Q: What surface does this nanobody cover on its target, a DUF7660 domain-containing protein from Bacteroidota?

Target: MTRKEFIEFIKEFRNDLENNKSEWENQTLENFLEAMERYTEDIQGYYDNFDFKMNADEPSWENFMNILIGSSIYE

Starting nanobody: EVQLLESGGGEVQPGGSLRLSCAASGFISVRHLMSWYRQAPGKQREWVSHIISGFEAYYAESVKGRFTISRDNAKNTLYLQMSSLRAEDTAVYYCARAFLGRGGEVDVWGQGTLVTVKP

Modelled complex:
Amino acid sequence: MTRKEFIEFIKEFRNDLENNKSEWENQTLENFLEAMERYTEDIQGYYDNFDFKMNADEPSWENFMNILIGSSIYE
Amino acid sequence: EVQLLESGGGEVQPGGSLRLSCAASGFISVRHLMSWYRQAPGKQREWVSHIISGFEAYYAESVKGRFTISRDNAKNTLYLQMSSLRAEDTAVYYCARAFLGRGGEVDVWGQGTLVTVKP
Repeated sequence: MTRKEFIEFIKEFRNDLENNKSEWENQTLENFLEAMERYTEDIQGYYDNFDFKMNADEPSWENFMNILIGSSIYE
Repeated sequence: EVQLLESGGGEVQPGGSLRLSCAASGFISVRHLMSWYRQAPGKQREWVSHIISGFEAYYAESVKGRFTISRDNAKNTLYLQMSSLRAEDTAVYYCARAFLGRGGEVDVWGQGTLVTVKP
């Protein structure tokens, strides 16, 4: 995943918040950041469950994207 | 409510190709994990491929290099391009939607489309 692709993801992610806000569990900055902290601690478990073959300890645009996606819905 | 409808299944010779489509009747967003699963007669449903946001695609080892998943956000459509088909690829293929942050549980299943690779 490239920086340019991550930027395109961010555009689509913002559009989703604007148009589908009711489907986001974490709609405020405060809730989103709190969920992000907890989800980032847990994300290796989700990679293992989905068999993604990913390492959450290696920074990458993919890891950042996945953290953001999960933070929108993580309870 | 979102409904998923697969199409493009059929009969094909070994080594042949098919393109499956999955049309969504509702909104499919970059937050959705979109997947293909398949179920051969007498077997459990198995994961084939998934795509996150339209940028990152993942495949089961049995289909790597032969199958390509993609999505067209403008058309709310998910695709599976299958090539170099083999008899073991015969199955009902299902489109699925899930959320990464909810343990990956599928929340919407399609009805399925049958792919038959003749022996």

A: It covers a mostly helical face and adjoining loops, where the target's hydrophobic F9, F13, F50, F52, I69 and I73 lie alongside acidic E12, D16, E23 and E62. All structures and binding changes here come from computation, not measurement. Numbering runs sequentially along each chain, with no antibody scheme.

Q: What does L100I do in the binder's CDR3?

A: It scores level with the starting design, which remains the current lead. Leucine rests against the target's N66 and I69, while isoleucine keeps I69 and trades N66 for Y46. Either branched hydrophobic side chain seems acceptable.

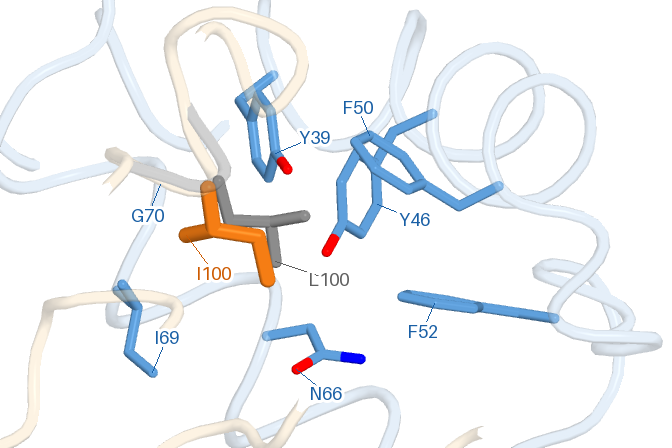
L100I is shown with the old side chain gray, the new one orange, and target residues including Y46, N66 and I69 blue. Each close-up shows one of several predicted models, with close polar atoms joined by dashes; a bond that most other predictions lack is treated as absent in the text.

Q: And G54E, in CDR2?

A: It is predicted to strengthen binding greatly and becomes the current lead. Glycine has no stable contact, and glutamate lands near the target's similarly charged E12, so local contacts don't explain the gain. Among shifts elsewhere, binder H50 gains a hydrogen bond to the backbone of target F50, while binder R31 loses one to target S72.

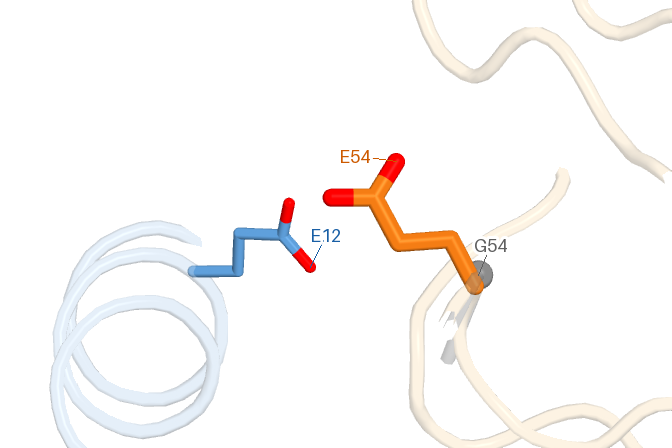
G54E is shown beside target E12.

Q: How does neighboring F55W fare?

A: Predicted binding is essentially unchanged, so F55 stays. Phenylalanine lies against the target's M1, E5, E8 and F9, and tryptophan keeps all but M1. The larger ring appears to add nothing.

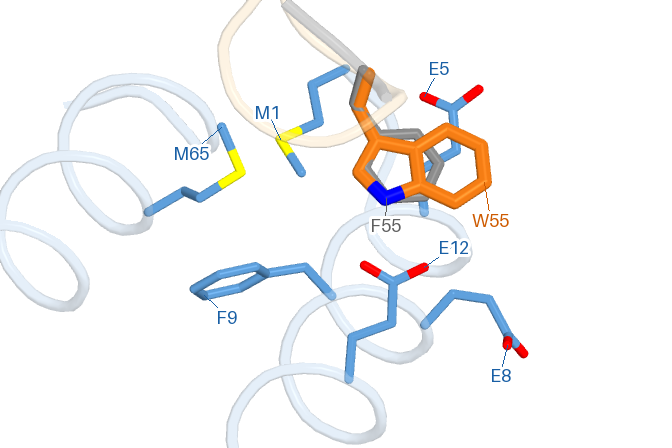
F55W is shown with target M1, E5, E8 and F9.

Q: What about R31K+G101F, in CDR1 and CDR3?

A: This variant scores far below the current lead. Lysine keeps arginine's salt bridge to target D16 but exchanges contact with W24 for I73. Phenylalanine presses against the target's Y39, Y46 and Y74, which glycine only grazes, and also reaches I73. Binder H50 loses its hydrogen bond, but the blame cannot be divided between the mutations.

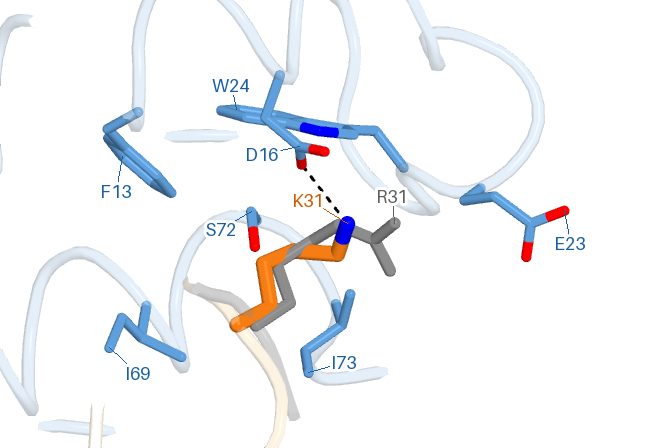
R31K is shown with target D16, W24 and I73.

Q: What happens with E54N in CDR2?

A: Binding is predicted to weaken, so glutamate stays. Asparagine removes the like charge near target E12 and only brushes that residue. Relieving repulsion would ordinarily help, which leaves the preference for glutamate unexplained.

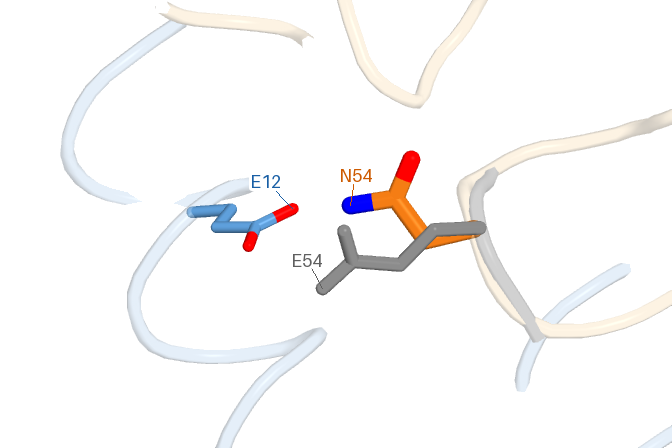
E54N is shown next to target E12.

Q: And G101E in CDR3?

A: It scores far below the current lead. Glutamate contacts the target's Y39, G70 and I73, but binder H50 loses its hydrogen bond and binder R102 its salt bridge to target E25. Both variants with a side chain at 101 fare badly, suggesting that the loop needs glycine's small size or flexibility.

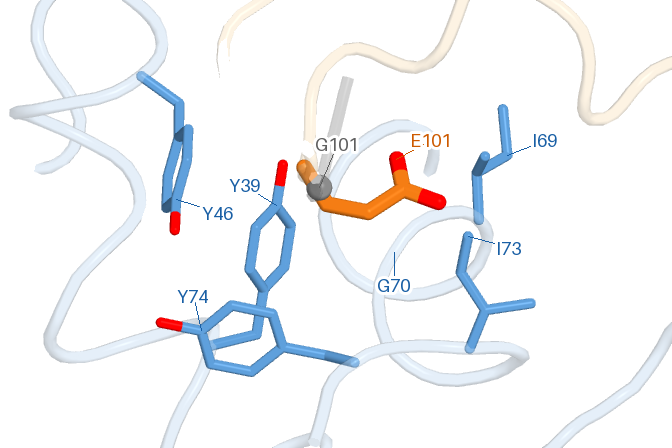
G101E is shown with target Y39, G70 and I73.

Q: What does reversing a CDR2 charge with E56K do?

A: The variant scores about even with the current lead and is not kept. Glutamate touches the target's E62 and M65 and hydrogen-bonds to N66. Lysine forms a salt bridge with E62 but gives up M65 and N66, perhaps an equal trade.

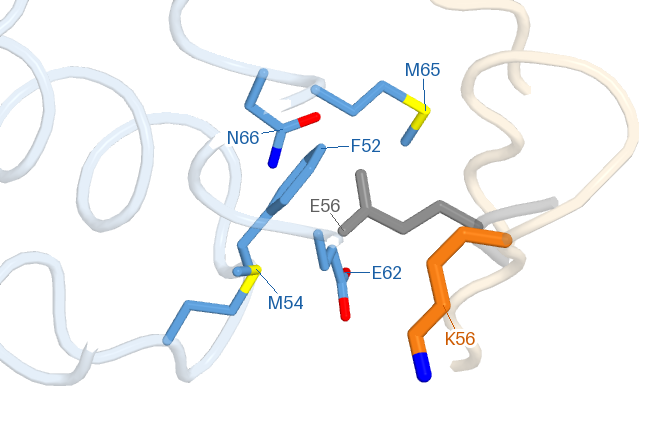
E56K is shown with target E62, M65 and N66.

Q: How about Y58M, further along CDR2?

A: This mutation is predicted to weaken binding. Methionine keeps tyrosine's contacts with target F52 and M54 and adds K53. However, binder H50 leaves target F50 and binder I52 leaves target I69, so the cost may lie with these neighbors.

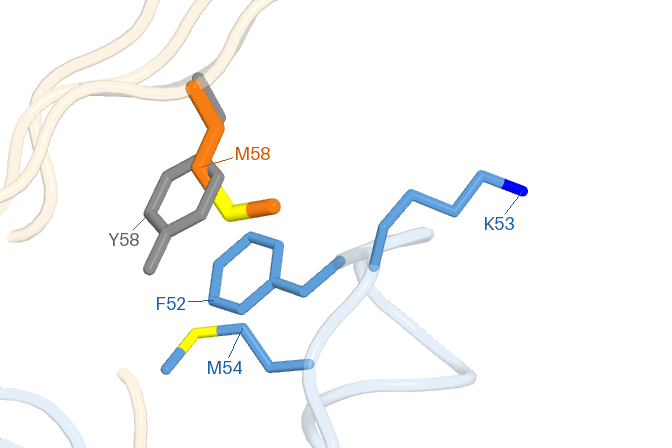
Y58M is shown with target F52, K53 and M54.

Q: And Y58N at the same position?

A: It also scores below the current lead. The short, polar asparagine loses tyrosine's hold on target F52 and M54, and the same contacts of binder H50 and I52 disappear. In this background, the ring may help seat CDR2.

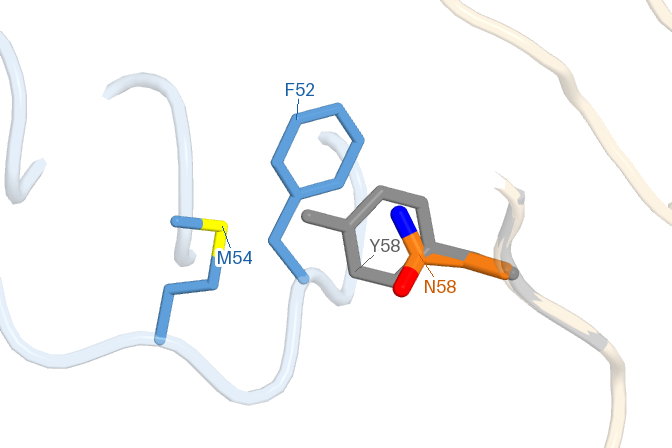
Y58N is shown with target F52 and M54.

Q: What comes of E56L in CDR2?

A: Predicted binding hardly moves, and E56 stays. Leucine keeps contact with target E62 and M65 but lacks the hydrogen bond to N66. With acidic, basic and hydrophobic residues scoring alike, this position looks permissive.

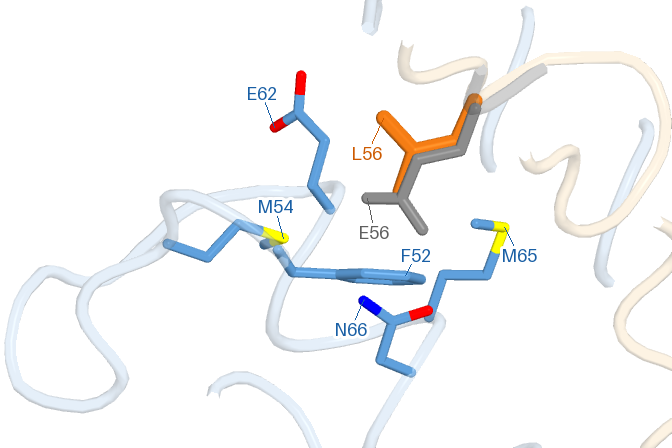
E56L is shown with target E62, M65 and N66.

Q: What about F55K next door?

A: It is predicted to weaken binding. Phenylalanine covers the target's M1, E5, E8 and F9, whereas lysine merely skims E5. Despite the nearby acids, this patch seems to prefer a broad aromatic face to a positive charge, consistent with its tolerance of tryptophan.

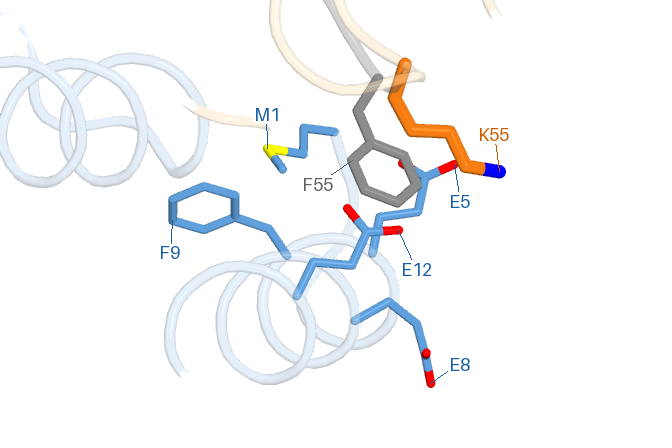
F55K is shown with target M1, E5, E8 and F9.

Q: How does F27R in CDR1 fare?

A: It scores above the current lead and is carried forward with G54E. Phenylalanine simply rests on target N20. Arginine keeps that contact, adds a hydrogen bond to it, and forms salt bridges with target D16 and E23. A long, positive side chain plausibly suits this acidic patch.

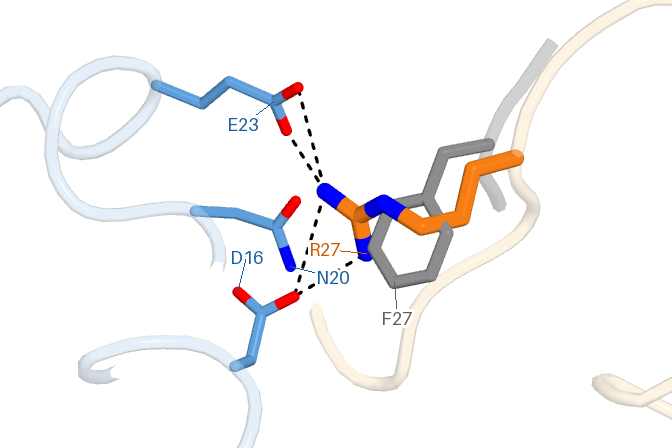
F27R is shown with target D16, N20 and E23.

Q: And E105G in CDR3?

A: Binding is predicted to strengthen, so it joins the current lead. Both residues only graze target F50, and the contacts offer no explanation. Removing a negative charge near an acidic target, or freeing the loop, might contribute.

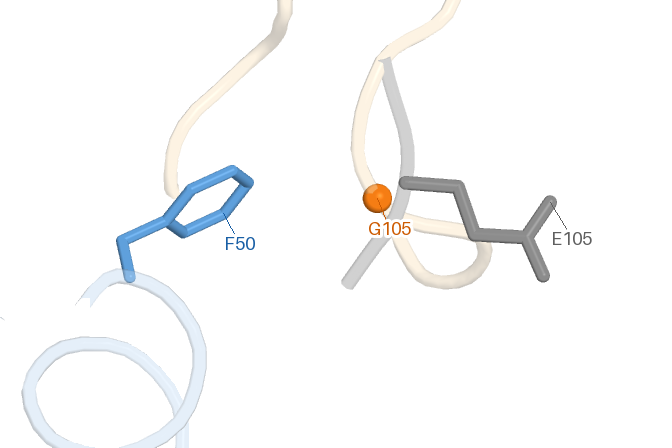
E105G is shown beside target F50.

Q: What does S29K+L100M do, across CDR1 and CDR3?

A: The pair is predicted to weaken binding sharply. Lysine settles against target D16, which serine hardly reaches, while binder R27 loses its salt bridges to target D16 and E23. Methionine keeps leucine's contacts with target Y46, Y47, F50 and F52, but N66 and a backbone hydrogen bond to Y39 are lost. Lysine may displace R27, though neither mutation is isolated.

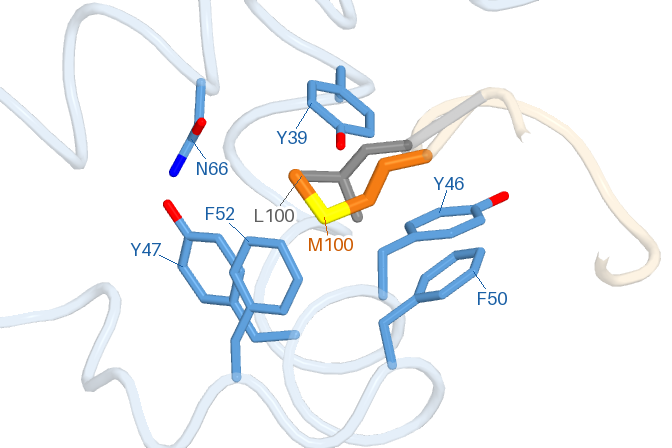
L100M is shown with target Y39, Y46, Y47, F50 and F52.

Q: How about G103P in CDR3?

A: It scores on a par with the current lead and is left out. Proline, like glycine, makes only glancing contact with target Y46. The loop apparently tolerates a stiffer backbone here.

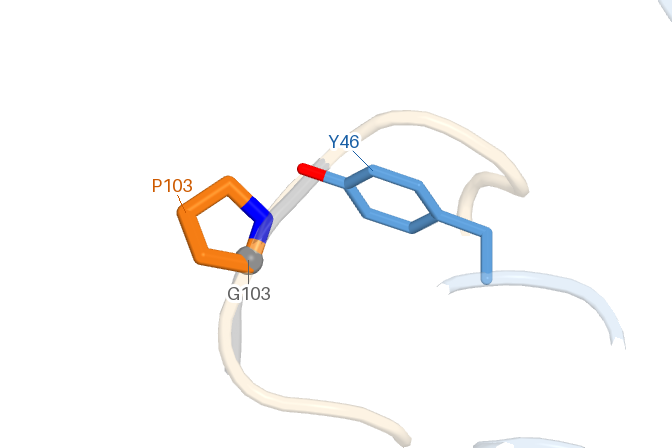
G103P is shown near target Y46.

Q: What happens with H50W in CDR2?

A: The variant scores below the current lead. Histidine touches target F50 and F52 and hydrogen-bonds to the F50 backbone, while tryptophan retains only F52. The binder's framework residue W47 also loses target D51. The larger ring probably cannot match histidine's fit.

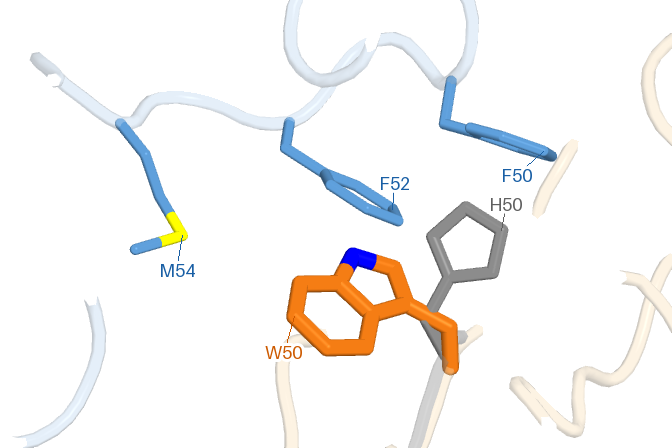
H50W is shown with target F50 and F52.

Q: And H32S+Y58N, in CDR1 and CDR2?

A: Together they are predicted to strengthen binding, and both enter the current lead. Neither residue at 32 has a stable target contact, and asparagine trades tyrosine's packing against target F52 and M54 for faint contact with D51 and F52. These contacts don't explain the gain. Y58N alone scores below an earlier lead, so H32S, the pairing or the changed background could be responsible.

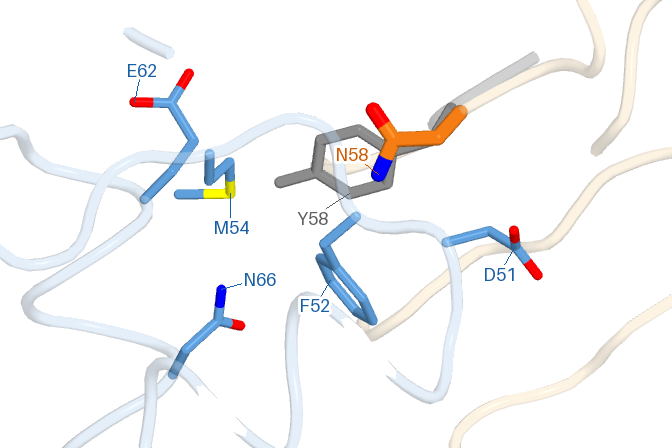
Y58N is shown with target D51, F52 and M54.

Q: Which design comes out best overall?

A: The one carrying F27R+H32S+G54E+Y58N+E105G, which scores far above the start and has a confidently predicted interface.

Its sequence: EVQLLESGGGEVQPGGSLRLSCAASGRISVRSLMSWYRQAPGKQREWVSHIISEFEANYAESVKGRFTISRDNAKNTLYLQMSSLRAEDTAVYYCARAFLGRGGGVDVWGQGTLVTVKP

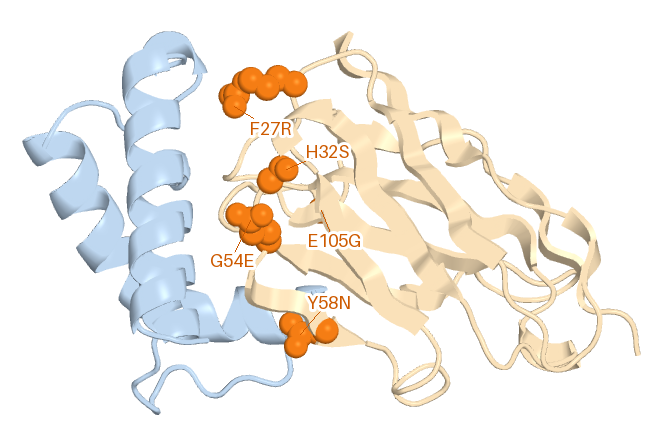
The whole final complex is shown with the target pale blue, the binder pale orange, and side chains that differ from the start as orange spheres.

Q: What does this target want from a binder?

A: The predictions favor positive charge at the target's acidic patch, with binder R27 pairing with D16 and E23, and binder R31 with D16 and E25. They favor an aromatic ring at binder position 55 against target F9, and histidine at 50 for its fit at the target's F50 backbone. Leucine at binder position 100 sits among target Y46, F50 and F52, and isoleucine is tolerated there in the starting background. Glutamate at 54, glycine at 105 and the S32 and N58 pair are also favored in the binder, for reasons the contacts leave open, while positions 56 and 103 accept the changes tried.

The predictions argue against replacing binder G101, putting lysine at 55 or tryptophan at 50, and using R31K+G101F or S29K+L100M. Replacing Y58 depends on context. Added contacts at one position are best judged alongside what the rest of the interface loses.